The target is a leucine-rich repeat domain-containing protein from Longimicrobium terrae, possibly just one domain of it: MDPDEFGGTLVRISGLDEAAALSPDTEGVFVSAPSEALFATLAARLPGLRHIITDGNTGGVTDAAVAHLAALGSLETLDLEWSAITDASLAVLAGLPALQWVDLGSVAAVTAEGLNALRAARPNLEIET

The starting design is a 63-residue minibinder: MTVDEQIMLYILFKKMFKYIKKLGLYPEKEVDEIYRELMKEIADVKTPEEAIKLFEEYLKKLK

Here is the predicted structure of the unmutated complex.
């Protein structure tokens, strides 16, 4: 364990006030019950954000929420398991240049055809289902 | 524990819970609930050893 860890801890957030208070150097967040407004705040305040991890209470995450993430050019890790997105959001994900891992498990409105198109567009992207 | 280490453990635990669901030995809602409760605590874990111990504790809740 490196005791000199520098900027290294995921910051837990659960609401807009906490998202608004994040240091601009924040690399990753653990988000309770994410929402469109929360994603909009993260994208506006933290253009360098690398990781968005969730507690699995993602029913409020829609295509409108994911659209805000298009500006996150450094985003590597994104947890959308159990979310309410559709195949429309997969185009946004395909355009995230740094994205390396995404969880799309149990997303009822995402189709096998949409997932196959995403895999073809991003062959190095790990898609957890 | 670094952010990168936390992310690696998060992904590992997520993969393991998905595998547990595929085995079909437990109700899926119970597995999902236990997973979600674990994830609420994982952000506060300071070492890989603590994370593994926490994961083991939550697995024991499956009947």
């Amino acid at each position: 364990m490196d005791p000199d860890e520098f900027g290294g801890t995921l910051v837990r957030i659960s609401g807009l006030d906490e998202a608004a208070a994040l240091s601009p150097d924040t690399e990753g967040v653990f988000v309770s019950a994410p929402s469109e407004a929360l994603f909009a705040t993260l994208a506006a305040r933290l253009p360098g954000l690398r990781h968005i991890i969730t507690d699995g209470n993602t029913g409020g995450v829609t295509d409108a929420a994911v659209a805000h993430l298009a500006a996150l050019g450094s985003l590597e890790t994104l947890d959308l398991e159990w979310s309410a997105i559709t195949d429309a959001s997969l185009a946004v994900l395909a355009g995230l240049p740094a994205l390396q891992w995404v969880d799309l498990g149990s997303v009822a409105a995402v189709t096998a055809e949409g997932l196959n198109a995403l895999r073809a567009a991003r062959p190095n992207l790990e898609i957890e289902t | 524990m670094t952010v990168d280490e936390q992310i690696m453990l998060y992904i590992l635990f997520k993969k393991m819970f998905k595998y547990i669901k595929k085995l079909g030995l437990y109700p899926e809602k119970e597995v999902d609930e236990i997973y979600r409760e674990l994830m609420k605590e994982i952000a506060d874990v300071k070492t890989p050893e603590e994370a593994i111990k926490l994961f083991e504790e939550y697995l024991k809740k499956l009947k």

The site is a sheet of target strands and its bordering loops. It combines a largely hydrophobic surface (L10, F30, I53, W101) with an acidic patch (D79, E81, D103, E126, E128), while R12, R50 and W82 lie around them. The binder lays helix 1 across the sheet, and helix 2 runs from the target's W82 to its R12. All structures and effects on binding described here come from computation, not experiment.

## Variant 1: K46Q

K46Q is predicted to be tolerated. This binder loop position makes no lasting contact with the target as either lysine or glutamine, so removing its charge probably matters little to the interface. The starting design remains the best so far.

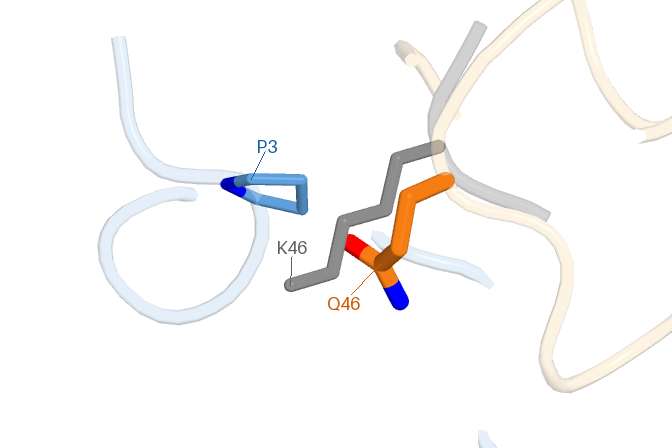
K46Q near the target's P3, with the old side chain in gray, the new one in orange and the target in blue. Only one of the repeated predictions is pictured each time, with dashes for its possible hydrogen bonds; the text follows the consensus of the predictions, so the two can differ.

## Variant 2: Y35E

Y35E, in helix 2, is predicted to be advantageous and is carried forward. Glutamate rests against the target's W82 as tyrosine did, but brings a negative charge near the target's E81, as binder D32 now does too. That would ordinarily be unfavorable, so the benefit may be indirect: binder K21 gains a salt bridge to E81, and binder Y10 a hydrogen bond to the backbone of target T54.

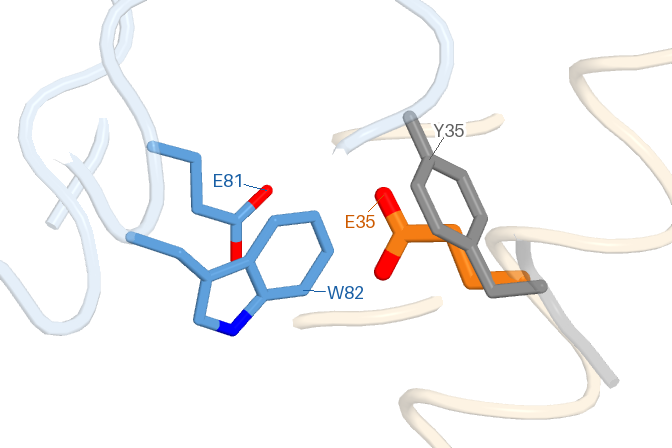
Y35E beside the target's E81 and W82.

## Variant 3: M39Y

The predicted effect of M39Y is neutral. In helix 2, methionine only grazes the target's F30 and T54, whereas tyrosine packs against F30 and D55. Binder K14 meanwhile stops packing against target D103. The added aromatic contact brings no net gain, and methionine stays.

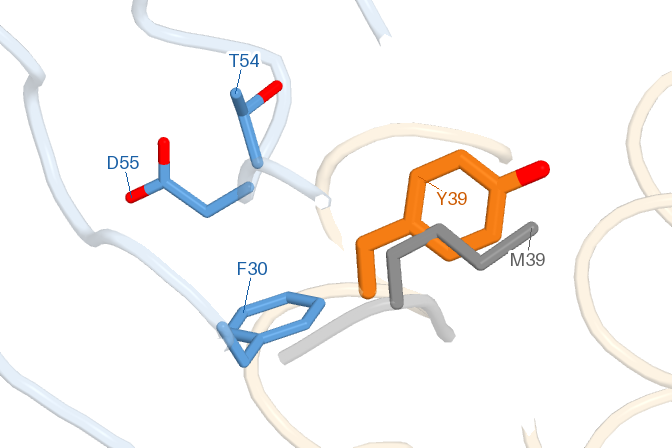
M39Y with the target's F30, T54 and D55.

## Variant 4: K18T

K18T is predicted to be damaging and is dropped. From helix 1, lysine forms salt bridges with the target's E81 and D103 and lies against E128 and T129. Short, uncharged threonine loses the bridges and only brushes the latter pair, and binder K14 and K15 lose some packing too. The acidic patch appears to need a positive charge with long reach.

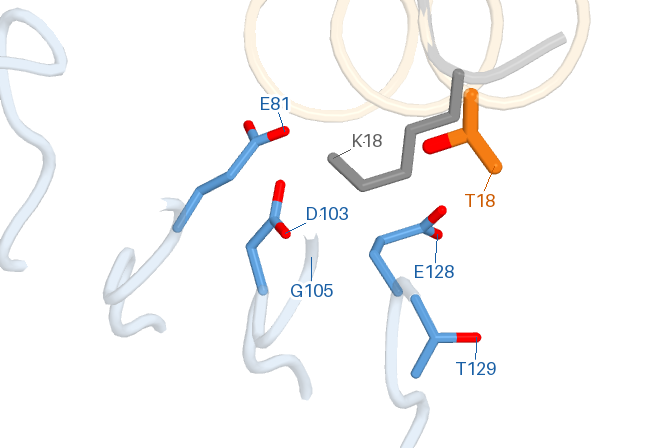
K18T among the target's E81, D103, G105, E128 and T129.

## Variant 5: R36N

For R36N the predicted effect is negative, so arginine stays. It reaches from helix 2 to pack against the target's G56 and W82 and hydrogen-bond to the G56 backbone. Asparagine retains only the W82 contact, presumably because it is too short to reach the glycine.

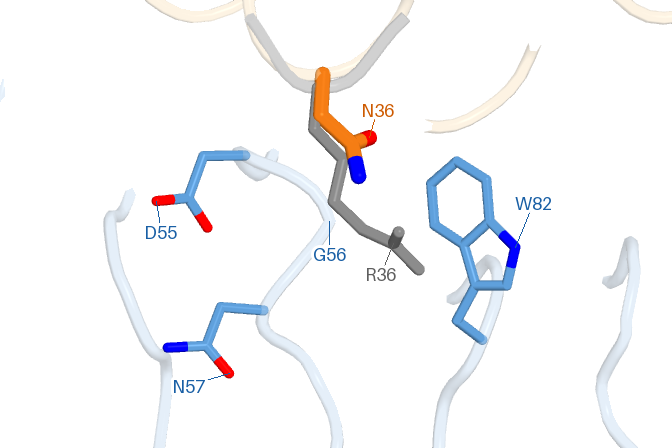
R36N with the target's D55, G56, N57 and W82.

## Variant 6: K14W

K14W is predicted to be severely damaging and is discarded. This helix 1 lysine makes salt bridges with the target's D79, E81 and D103 while lying against W101 and D103. With tryptophan, the binder cannot be placed reliably, so there are no new contacts to read. A bulky neutral ring would plausibly crowd the acidic cluster and leave its charge uncompensated.

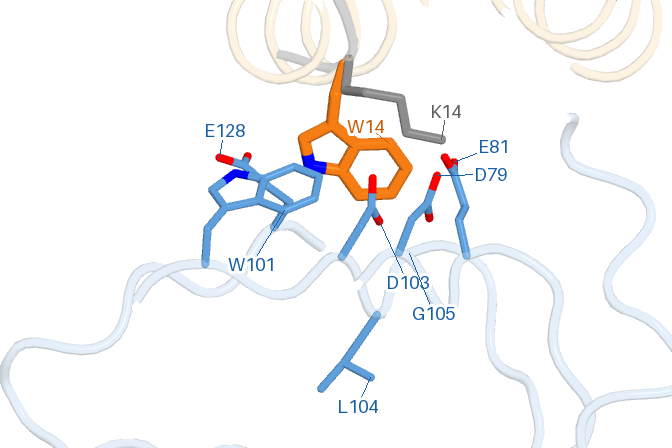
K14W laid onto the earlier design's pose, with the target's D79, E81, W101, D103, L104, G105 and E128.

## Variant 7: I7V

I7V is predicted to be tolerated, though it is not adopted. Isoleucine in helix 1 nestles against the target's L10, H51, I53 and T77. Valine, one carbon smaller, loses touch with I53 but keeps the rest, and binder Y10 picks up contact with target F30. A slightly smaller hydrophobic side chain seems sufficient.

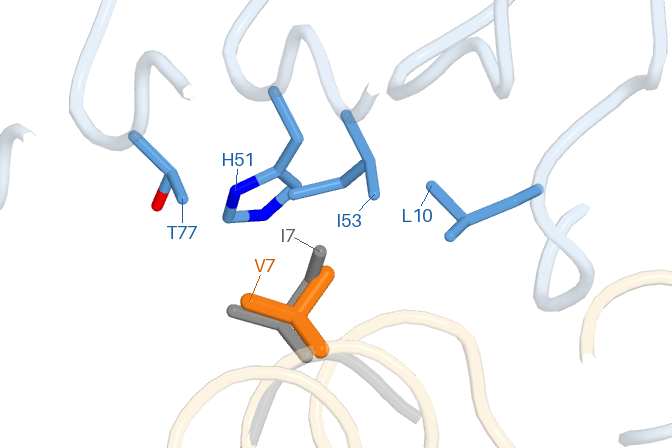
I7V against the target's L10, H51, I53 and T77.

## Variant 8: K21R

K21R has a negative predicted effect and is set aside. Both side chains form a salt bridge from helix 1 to the target's E81. Elsewhere, binder E35 comes near the like charge of target D103, binder D32 moves away from E81, and binder K14 loses its packing against D103. These mixed shifts do not clearly explain the result.

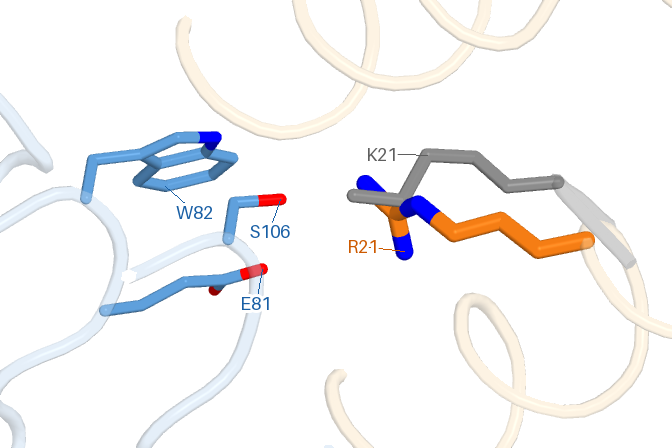
K21R near the target's E81, W82 and S106.

## Variant 9: A43I

A43I is predicted to be advantageous, and joins Y35E in the best design so far. Alanine in helix 2 touches only the target's F30, while isoleucine reaches both F30 and R12. The larger hydrophobic group probably fills space between the aromatic ring and the arginine side chain, burying more surface.

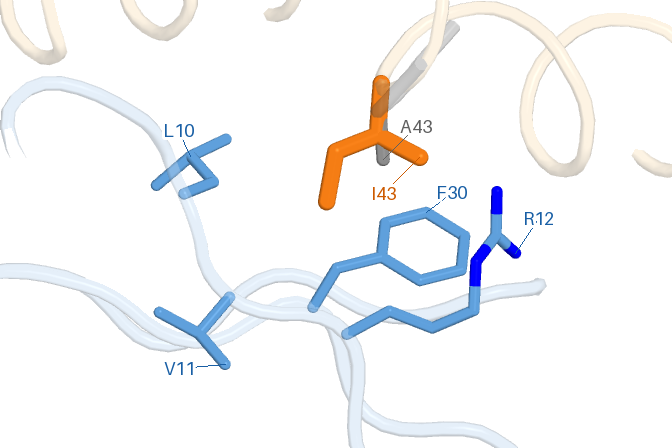
A43I with the target's L10, V11, R12 and F30.

## Variant 10: D4N

D4N leaves predicted binding essentially unchanged. Aspartate, near the start of helix 1, forms a salt bridge with the target's R50, which asparagine scarcely contacts. Binder V3 gains packing against target L10. The bridge looks dispensable, perhaps because water competes well for charges at an interface edge. Aspartate is retained.

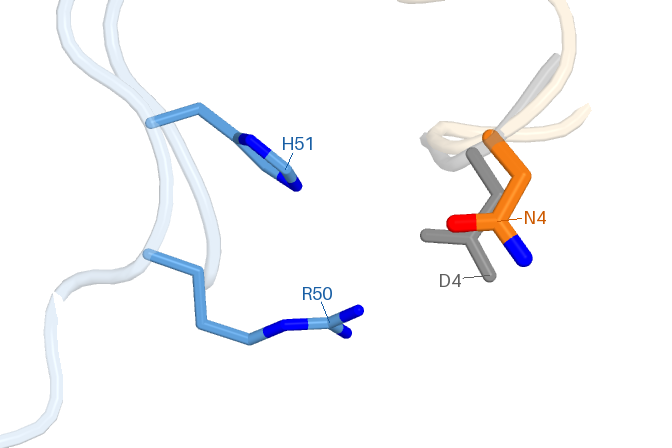
D4N beside the target's R50 and H51.

## Variant 11: I43K

The predicted effect of I43K is strongly negative, and isoleucine stays. Lysine still lies against the target's R12, but sets a positive charge beside it and gives up F30. Further along helix 2, binder D32 and E35 lose contacts with target W82, and binder R36 its packing against target G56. Repulsion and lost hydrophobic contact may together unsettle the helix's position.

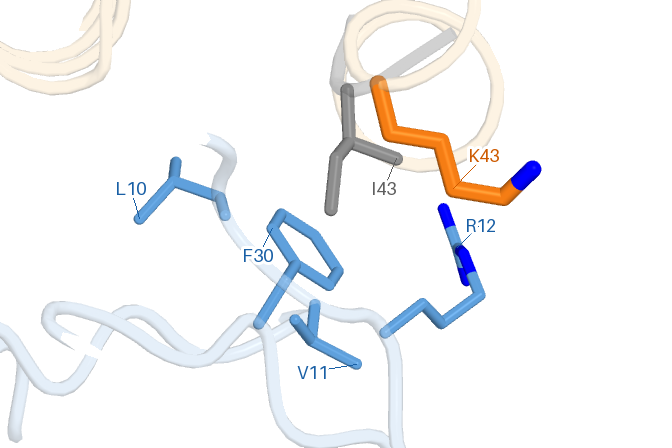
I43K with the target's L10, V11, R12 and F30.

## Variant 12: R36E

R36E is predicted to be damaging and is not kept. Glutamate loses arginine's contacts with the target's G56 and W82 and only skims D55, itself an acid. Binder D32 also loses a hydrogen bond to W82. Asparagine and glutamate both forfeit G56, which suggests that arginine's reach to this loop matters, beyond any cost of reversing the charge.

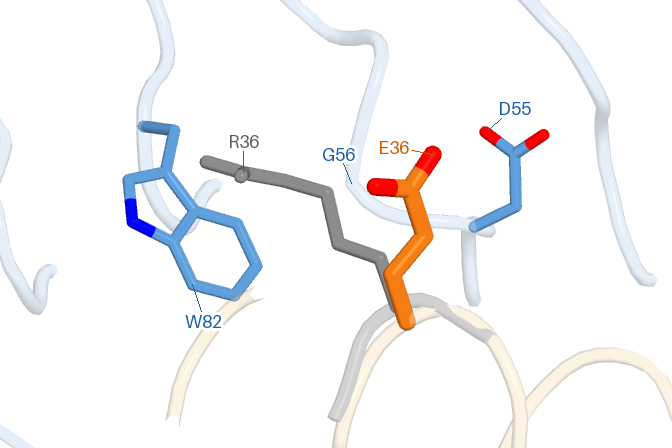
R36E with the target's D55, G56 and W82.

## Variant 13: F13Y

F13Y is predicted to be tolerated. Neither ring at this helix 1 position holds a contact with the target, so the added hydroxyl has no evident partner there. Binder I43 gains contact with target V11 and binder K40 loses it with target D55. The best design so far is unchanged.

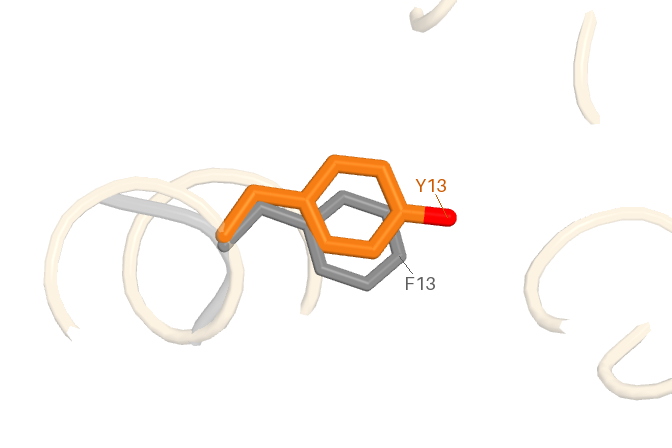
F13Y, with no target residue close enough to be drawn.

## Variant 14: I7D

The predicted effect of I7D is negative, and isoleucine is kept. Aspartate hydrogen-bonds to the target's H51 and T77 but abandons L10 and I53. New contacts from binder V3 and D4 do not rescue it. Since valine is tolerated, the likely problem is partly burying a charge on a hydrophobic surface, at a cost the hydrogen bonds do not repay.

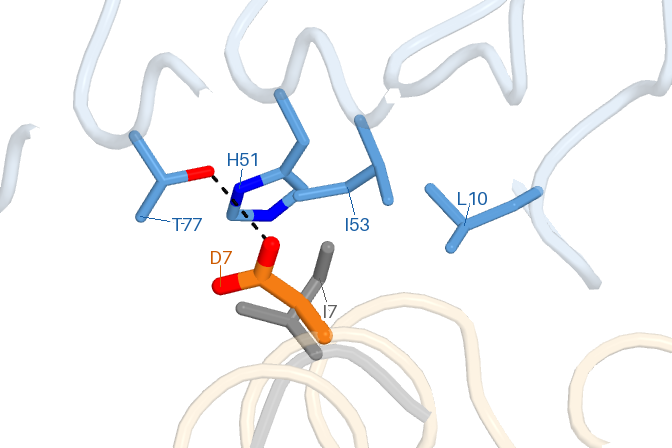
I7D against the target's L10, H51, I53 and T77.

## Variant 15: V3L+Y10I

V3L+Y10I, both in helix 1, is predicted to be advantageous, and the pair is carried forward. Leucine keeps valine's backbone hydrogen bond to the target's G8 and its packing against G8 and T9, and extends to L10, E27 and H51. Isoleucine keeps only target I53, giving up tyrosine's packing against D79 and W101 and its hydrogen bonds to D79 and the T54 backbone.

Binder K21 also trades its salt bridge with target E81 for a hydrogen bond to S106, and binder M39 settles against target F30. Leucine's broader packing is a plausible source of the gain, but neither mutation is tested alone.

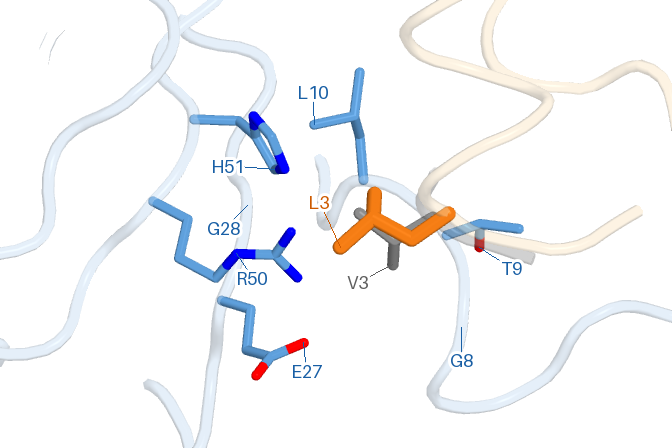
V3L with the target's G8, T9, L10, E27, G28, R50 and H51.

## Variant 16: Q6Y+I10L

Q6Y+I10L is predicted to be damaging, and neither mutation is kept. At binder position 6, tyrosine preserves the packing against the target's T9 and L10 but loses glutamine's hydrogen bond to the L10 backbone. At binder position 10, leucine contacts target I53 as isoleucine did. The missing bond is the more visible loss, although leucine's different shape could also contribute.

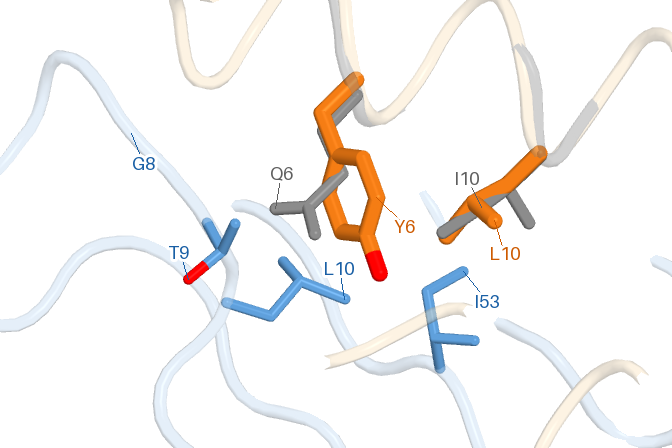
Q6Y+I10L with the target's G8, T9, L10 and I53.

## Variant 17: K40R

For K40R the predicted effect is neutral, and lysine remains. This helix 2 residue hydrogen-bonds to the target's R12 through its own backbone. Arginine preserves that bond, which probably explains why exchanging the side chain makes so little difference.

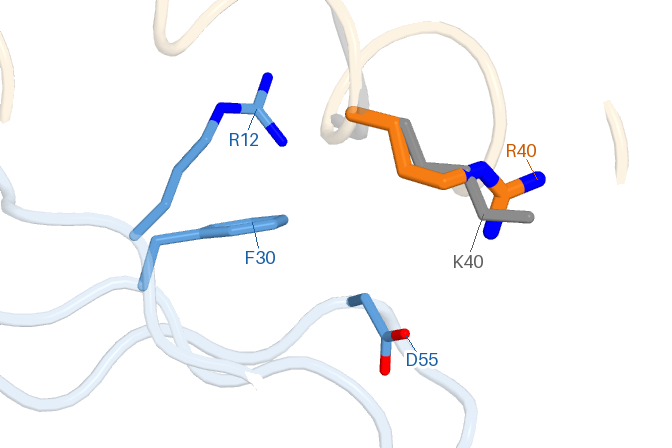
K40R near the target's R12, F30 and D55.

## Variant 18: D4K+E35R

D4K+E35R is predicted to be highly damaging and is rejected. Lysine at binder position 4 loses the salt bridge to the target's R50 and finds no replacement. Arginine at position 35 keeps the packing against target W82 and turns a like-charge approach to E81 into a salt bridge, which looks attractive on paper. However, binder K18, K21 and D32 lose contacts with target T129, S106 and W82, respectively.

The tolerance of D4N suggests that losing the R50 bridge is not the whole explanation. Lysine might be repelled by R50, or arginine might disturb its neighbors, but the two effects cannot be separated.

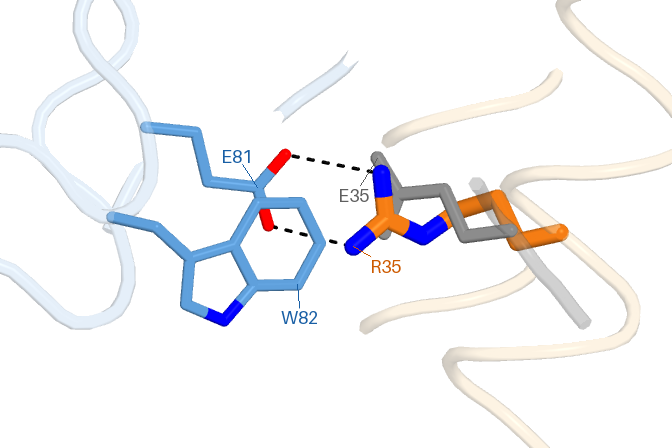
E35R beside the target's E81 and W82.

## The resulting design

The best design overall is variant 15, which carries V3L+Y10I+Y35E+A43I. Its modelled interface is confident, and it is predicted to bind far better than the starting design.

Its sequence is: MTLDEQIMLIILFKKMFKYIKKLGLYPEKEVDEIERELMKEIIDVKTPEEAIKLFEEYLKKLK

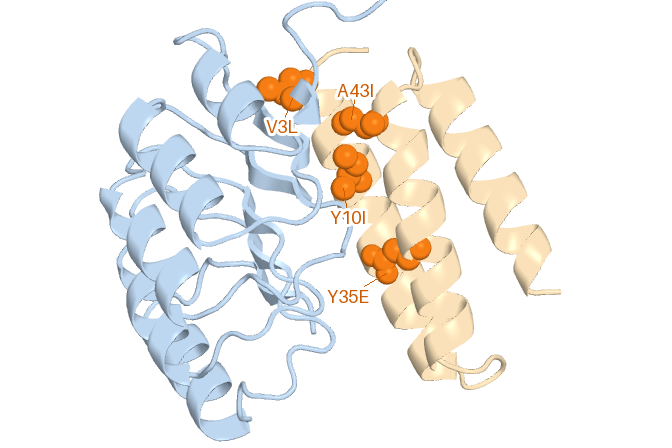
The final complex, with the target in pale blue, the binder in pale orange and the side chains that differ from the start as orange spheres.

## What this target wants

The predictions favor long, positive side chains facing the target's acidic patch. Binder K14 and K18 carry this region, and replacing them with tryptophan and threonine, respectively, is costly. Binder K15 also bridges to target E126 and E128, though it is never varied. At binder position 21, lysine is preferred to arginine.

Across the target's L10, F30, H51 and I53, the predictions favor aliphatic side chains: isoleucine or valine at binder position 7, isoleucine at 43, and leucine at 3 together with isoleucine at 10. Charges are best avoided here, particularly aspartate at 7 and lysine at 43, next to the target's R12.

Along the target's loops, the predictions favor binder R36 reaching G56 and, less certainly, binder Q6 bonding to the L10 backbone. Glutamate is preferred to tyrosine at position 35 despite the nearby target acids, and reversing the charges at 4 and 35 together should be avoided. Binder positions 13, 39, 40 and 46 accept the substitutions tried, as position 4 accepts asparagine. An extra salt bridge or hydrogen bond does not by itself ensure better predicted binding on this surface.